Side-chain swaps in a nanobody against a Sphingopyxis adhesin-like protein

The target is the surface-adhesin protein E-like domain-containing protein of Sphingopyxis sp. QXT-31.

Target sequence: MRAMMGMLAIAGAFGMAVPAMAQDWTFVTESDAGSVHYYDSASLKRSGGKVTFWSREDARNADVEDDYPLVSDALEEIDCAADKLRLIEIVDRDDQYQEVERFDFRSEVVWNAIAPNTVAASKRSAVCK

Starting nanobody, numbered sequentially along the chain: QVQLVESGGGSVQAGGSLRLSCAASGYISSRHRIAWFRQAPGKGDERVAVISPSSGKTNYADSVKGRFTISQDNAKNTVYLQMNSLKPEDTALYYCASFIVFLGIEFEFNWGQGTQVTVSS

The predicted pose of the binder on its target:
């Protein structure tokens, strides 16, 4: 009998501690291509001017490539003072929200500046404060 | 972790052809892209071709469009660069890279060692 999520096993401890029923997806914005972006307000953790949270992109009705993930969840960290974002983890999902693929970036920390008028800027506005 | 090994470089006369190979090992996801770059003596890096392994979609630099073709053999996890109608200005170290894309950001780059292409007039 196989585990429902028997894909890549590189996950941090948080991924196993937060079951789906704790989620609270709050709308952030819609991209020009038609992807709808949310953050999970129940997942917010604040520490030292930084905030971590799960975000979701729903691309099911978007004008994107055929191989673009239907739904993607990302664990993000924003440094609100430095105005920078990093990705900790991405989970790509099918249209029934089942995990198809997972990426773990904990071994390589890369901070990216948040450009104005981007989805990242909308997320920063939503979660910083 | 994706590891990349290039082969197929060498010397050729102008007008000739070469095919480069980029053998990938490790997991290639739907978010991965594989690209060929080149660095000519005294010049910066140029991305010459990109392929999405999952969709097969490709993109080319204007300098090589119509002469170079990027392709793949998914059964072998290998990406190719067919270079036709070669010119002396195509002389460069050619190397492949993999990276992933999220929100238009390219990250988690893995670089091959490169293979030299020399085109004599």
């Amino acid at each position: 009998m196989r585990a429902m999520m028997g894909m890549l096993a590189i996950a941090g401890a948080f991924g196993m501690a937060v079951p789906a029923m704790a989620q609270d997806w709050t709308f952030v914005t819609e991209s020009d291509a038609g992807s709808v972006h949310y953050y999970d307000s129940a997942s917010l953790k604040r520490s030292g001017g930084k905030v971590t949270f799960w975000s979701r992109e729903d691309a099911r009705n978007a004008d994107v490539e055929d191989d673009y993930p239907l739904v993607s969840d990302a664990l993000e960290e924003i440094d609100c003072a430095a105005d920078k974002l990093r990705l900790i983890e991405i989970v790509d999902r099918d249209d029934q929200y089942q995990e198809v693929e997972r990426f773990d970036f904990r071994s390589e920390v890369v901070w990216n500046a948040i450009a104005p008028n981007t989805v990242a800027a909308s997320k920063r506005s939503a979660v910083c404060k | 972790q994706v590891q990349l090994v290039e082969s197929g470089g060498g010397s050729v006369q102008a007008g000739g052809s070469l095919r480069l190979s980029c053998a990938a090992s490790g997991y290639i996801s739907s978010r991965h892209r594989i690209a060929w770059f080149r660095q000519a003596p005294g010049k910066g890096d140029e991305r010459v071709a990109v392929i999405s392994p999952s969709s097969g979609k490709t993109n080319y630099a204007d300098s090589v469009k119509g002469r170079f073709t990027i392709s793949q053999d998914n059964a072998k996890n290998t990406v190719y660069l067919q270079m036709n109608s070669l010119k002396p200005e195509d002389t460069a170290l050619y190397y492949c890279a993999s990276f992933i894309v999220f929100l238009g950001i390219e990250f988690e780059f893995n670089w091959g060692q490169g293979t030299q292409v020399t085109v004599s007039s």

All structures and effects on binding described here are computed predictions, not measurements.

Round 1. With F107Y, in CDR3, the nanobody's predicted grip on the target is no tighter or looser than before. The swap adds a hydroxyl to an aromatic ring, but neither version settles into a reliable pose, so no contact can be assigned to either side chain. The starting design remains the baseline.

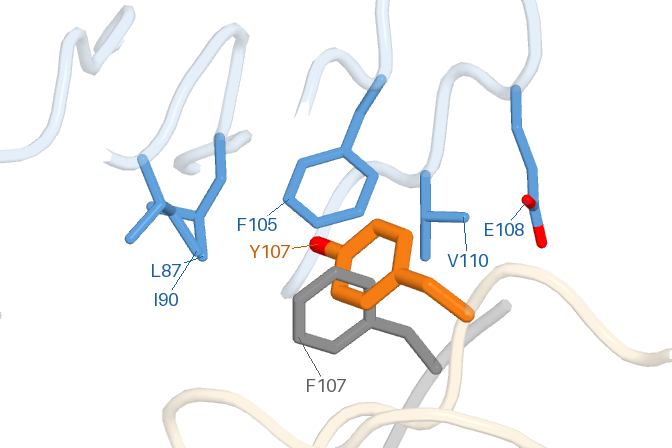
F107Y near target L87, I90, F105, E108 and V110, with the old side chain gray, the new one orange and target residues blue. These views use one predicted model apiece and draw its polar contacts as dashes; only those that persist from model to model count as bonds in the text.

Round 2. By the model's reckoning, the CDR2 variant S52E is about as good a binder as the baseline. The serine has no dependable placement, while the glutamate lies close to target loop residues E65 and D67. Like charges repel, so this is an unpromising neighborhood for a carboxylate, although no penalty shows against so uncertain a baseline. The swap is dropped.

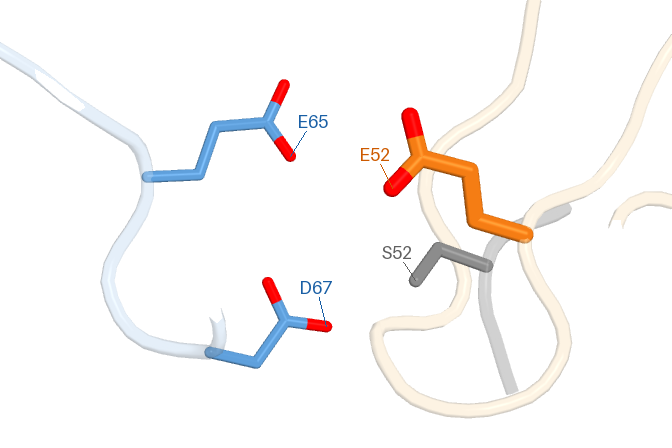
S52E with target E65 and D67.

Round 3. If S30N goes ahead in CDR1, the baseline is predicted to be roughly matched as a binder. One small polar side chain replaces another, and the pose stays too uncertain to identify a partner for either. Serine is retained.

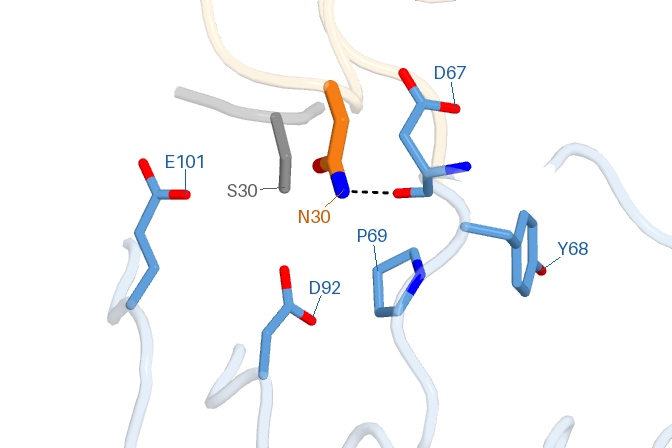
S30N with target D67, Y68, P69, D92 and E101.

Round 4. Given S55F in CDR2, the model expects binding that is essentially unaltered. Where the serine could not be reliably placed, the phenyl ring rests against target D67. A nonpolar ring offers a carboxylate neither a hydrogen bond nor a countercharge, which may be why the contact earns nothing. The baseline stands.

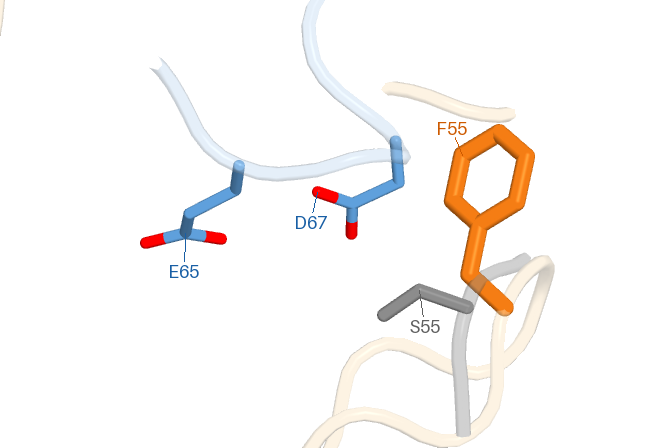
S55F with target E65 and D67.

Round 5. The CDR3 variant I105M has much the same predicted grip as the baseline. The isoleucine has no defined partners, whereas the longer, more flexible methionine lies against target L85 and N112. Leucine is a natural neighbor for it, but the contact brings no evident advantage, and the swap is set aside.

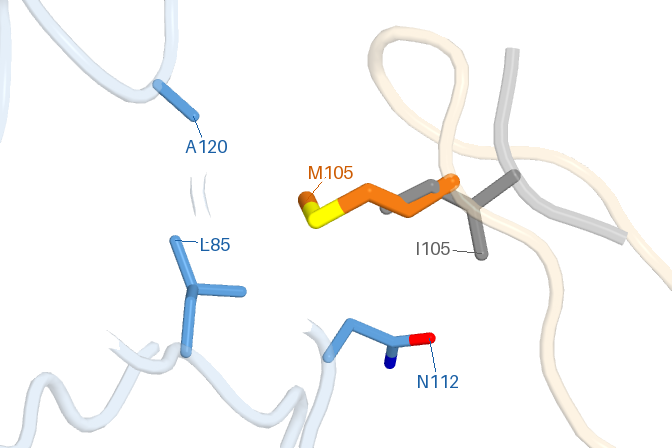
I105M with target L85, N112 and A120.

Round 6. S55H+K57R, both in CDR2, gives a binder that the model rates about level with the baseline. Histidine and arginine can each donate hydrogen bonds to acidic groups, but the nanobody finds no trustworthy pose with or without them. Neither is kept.

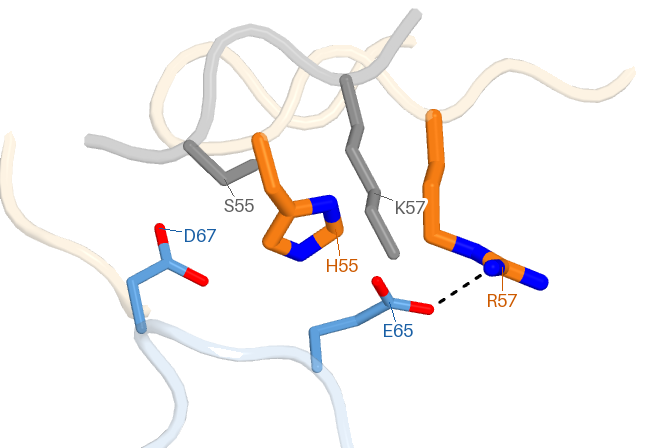
S55H+K57R with target E65 and D67.

Round 7. With I105S in CDR3, the predicted result is again a match for the baseline. A branched hydrophobic side chain becomes small and polar, and the placement remains unresolved. Isoleucine, methionine and serine thus fare alike here, which says little while the baseline lacks a defined interface. Isoleucine stays.

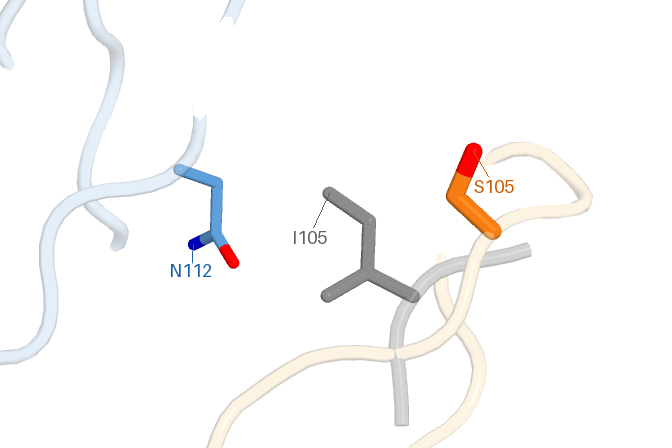
I105S with target N112.

Round 8. Given S29Y+F107I, the model expects no real change in binding. CDR1 gains an aromatic ring and CDR3 loses one, but contacts cannot be read with confidence at either position, before or after. Both swaps are discarded.

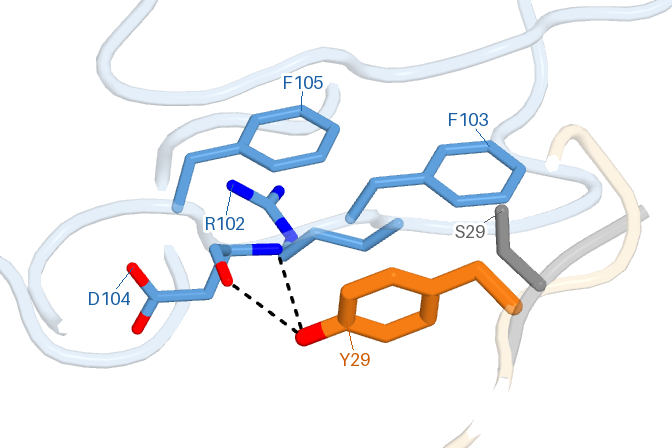
S29Y with target R102, F103, D104 and F105, the old binder overlaid on the new pose.

Round 9. Y27M+S54K leaves the predicted grip about where it was. Starting from an undefined pose, the CDR1 methionine only grazes target E101, and the CDR2 lysine just brushes target D67. The lysine has the complementary charge but forms no salt bridge, and such glancing contacts probably offer little. The starting design is still the baseline.

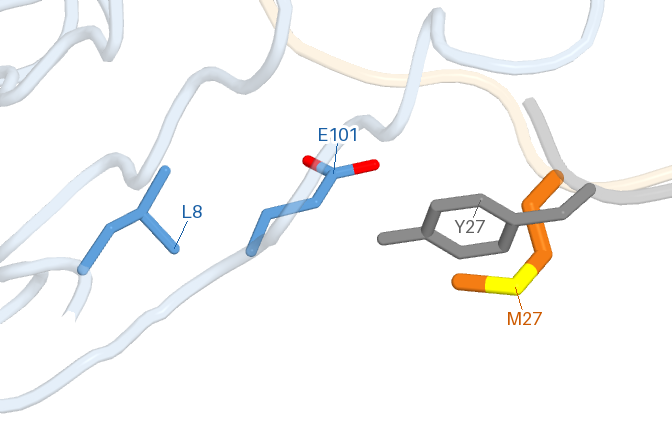
Y27M with target L8 and E101.

Round 10. By the model's reckoning, the CDR3 variant F102Y is a stronger binder than the baseline. The phenylalanine had no reliable position. The tyrosine lies against A74, L87 and I90 on the target's strands and hydrogen-bonds to target E76 and the helix residue K123. The only chemical addition is a hydroxyl, which plausibly fixes the ring in place on a site where a hydrophobic patch borders charged groups. F102Y becomes the baseline.

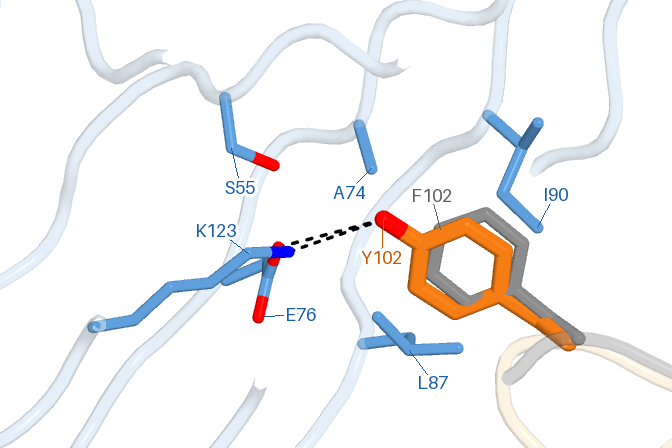
F102Y with target S55, A74, E76, L87, I90 and K123.

Round 11. If E108N is added in CDR3, the baseline is predicted to be outperformed. The binder's glutamate lay against target F105, whereas the asparagine meets target V110 and hydrogen-bonds to target N112, with the backbone also taking part. A neutral amide can both donate and accept hydrogen bonds, and shedding a negative charge may help near this acidic surface.

The pose also shifts, so the gain need not be wholly local. Binder Q1 forms a backbone hydrogen bond with target S107, binder Y27 moves from target E101 to D104, and binder S30 leaves target D67 to bond with E101. E108N is carried forward.

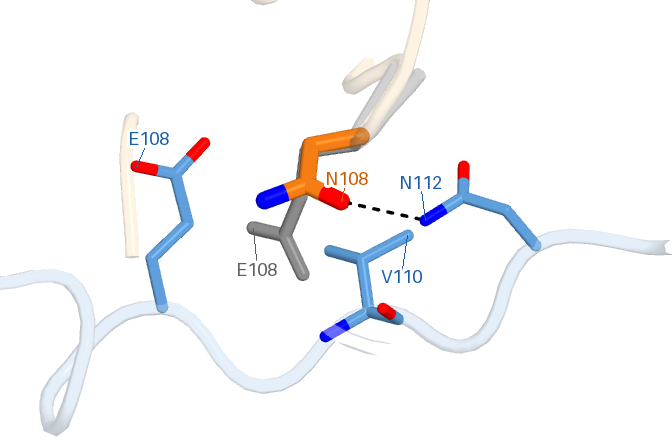
E108N with target E108, V110 and N112, the old binder overlaid on the new pose.

Round 12. Given F109W in CDR3, the model expects improved binding. The phenylalanine only skimmed target V110, and the tryptophan has no persistent contact with the target at all. Binder Y27 and H32 also lose their packing against target D104 and F105, respectively. The contacts do not explain the gain, though the larger ring might support the loop from within the nanobody. F109W joins the baseline.

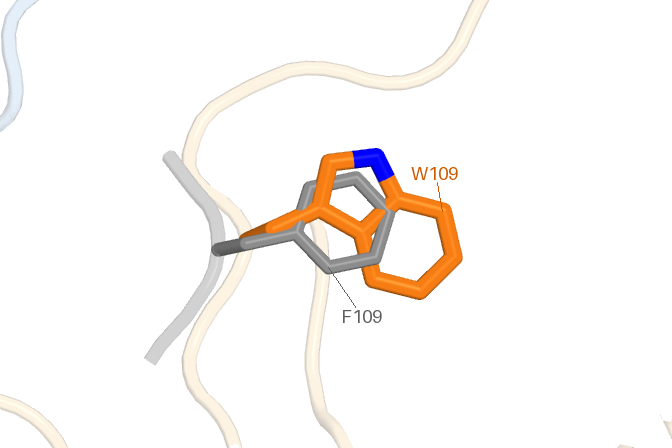
F109W, with no target residue near enough to be drawn.

Round 13. The predicted grip of H32Y+L103E is tighter than before. In CDR1, the histidine made only marginal contact with target F105 and E108, while the tyrosine lies against E108 and hydrogen-bonds to it. In CDR3, the leucine touched target helix residues V119 and A120. The glutamate keeps V119, adds target H37, makes a backbone hydrogen bond with target E57 and forms a salt bridge with target K123. That lysine may offset the unfavorable closeness of target E76.

Elsewhere, binder R31 gains contact with target D92 and F105, and binder Q1 trades its bond to target S107 for packing against V110. Binder Y27 and S29 lose target F105 and F103, respectively. The credit cannot be divided between the swaps, and both enter the baseline.

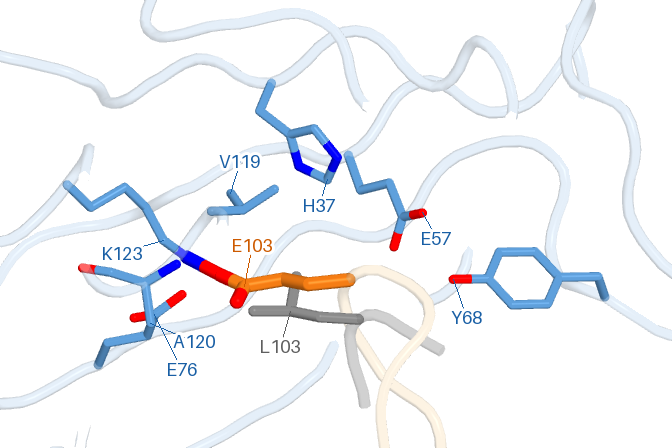
L103E with target H37, E57, Y68, E76, V119, A120 and K123.

Round 14. The model judges the CDR1 variant Y32F a weaker binder than the baseline. Without its hydroxyl, the ring loses both the hydrogen bond and the packing with target E108 and lies against target F105 instead. Binder R31 gives up its packing with target D92 and F105, and binder Q1 loses target V110. New contacts from binder S29, S30 and R31 to target F103, E101 and S72, respectively, do not compensate. Since only the hydroxyl differs, its bond to the carboxylate probably helps hold CDR1 in position. Tyrosine is kept.

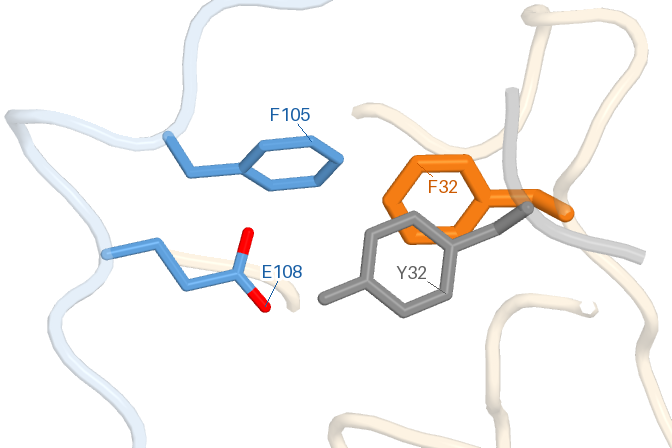
Y32F with target F105 and E108.

Round 15. If S52G+F107V goes ahead, the baseline is predicted to remain the better binder. In CDR2, glycine loses the serine's hydrogen bond to target D67. In CDR3, the phenylalanine covered target L85, L87 and N112, but the smaller valine reaches only N112. Binder Y102 loses contact with target S72 and gains a bond to K123, and binder S30 bonds to target E101. The lost serine bond, the uncovered leucines or both could account for the decline. Neither swap is adopted.

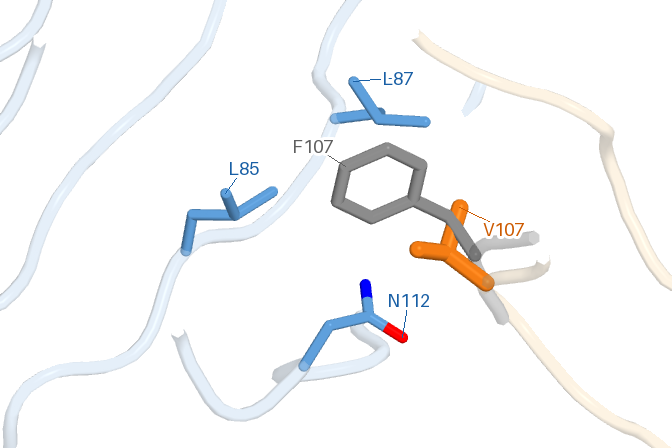
F107V with target L85, L87 and N112.

Round 16. Given R33F in CDR1, the model expects diminished binding. The arginine forms salt bridges with target E65 and D67, whereas the uncharged ring finds no lasting partner. Binder S52 also loses its bond to target D67, and binder V101 and Y102 lose target Y68 and S72, respectively. The arginine therefore seems to secure this acidic loop for its neighbors too, and it is retained.

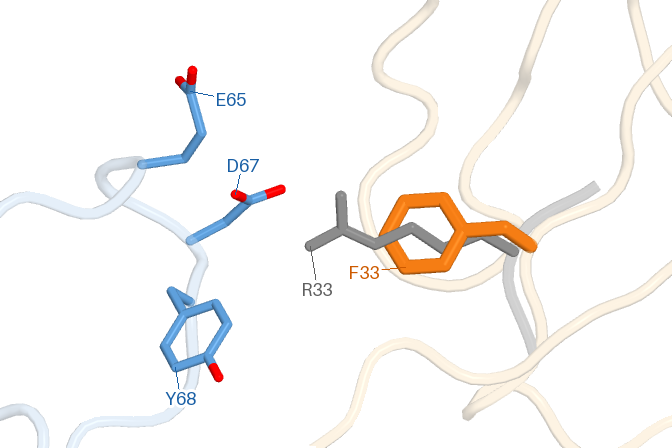
R33F with target E65, D67 and Y68.

The best design overall is the baseline reached in round 13, carrying H32Y+F102Y+L103E+E108N+F109W. It is predicted to bind far better than the starting nanobody, through a confidently modelled interface.

Final sequence: QVQLVESGGGSVQAGGSLRLSCAASGYISSRYRIAWFRQAPGKGDERVAVISPSSGKTNYADSVKGRFTISQDNAKNTVYLQMNSLKPEDTALYYCASFIVYEGIEFNWNWGQGTQVTVSS

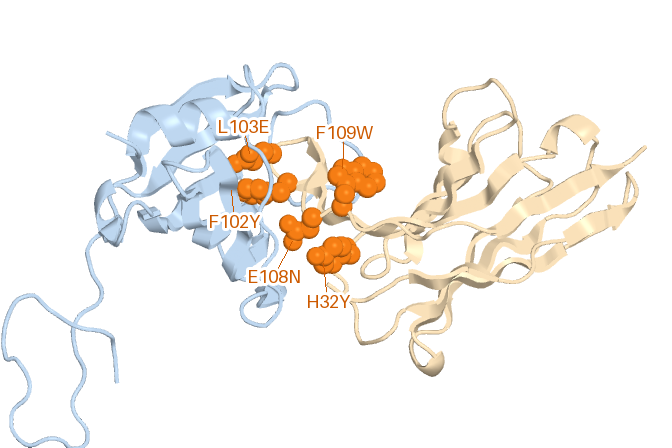
The whole final complex, with the target pale blue, the binder pale orange and side chains that differ from the start shown as orange spheres.

The predictions favor a binder that covers the target's hydrophobic strand surface and meets the surrounding charges with complementary groups. At the center, they favor tyrosine at binder position 102, which in the final model lies against target S72, A74 and L87 and hydrogen-bonds to target S55. Binder I100 and F107 extend the nonpolar cover over target L85, L87 and F105, while binder V101 and G104 engage target Y68.

Around that core, the acidic target loop at E65 and D67 is best served by arginine at binder position 33, accompanied by the hydroxyls of binder S52 and S55. Binder R31 similarly pairs with target D92. The models also favor tyrosine at binder 32 for target E108 and a neutral amide at binder 108 for target N112. Glutamate at binder 103 is accommodated beside target K123, though it was never tried alone, and tryptophan at binder 109 is favored for reasons the contacts leave open.

The predictions argue against removing the hydroxyl at binder 32 or 102, replacing the arginine at 33 with a nonpolar ring, restoring the acid at 108, or shrinking 52 and 107 together. An acid facing target E65 and D67 shows no benefit, and swaps that appear neutral before the nanobody has a settled pose should not be assumed harmless afterward.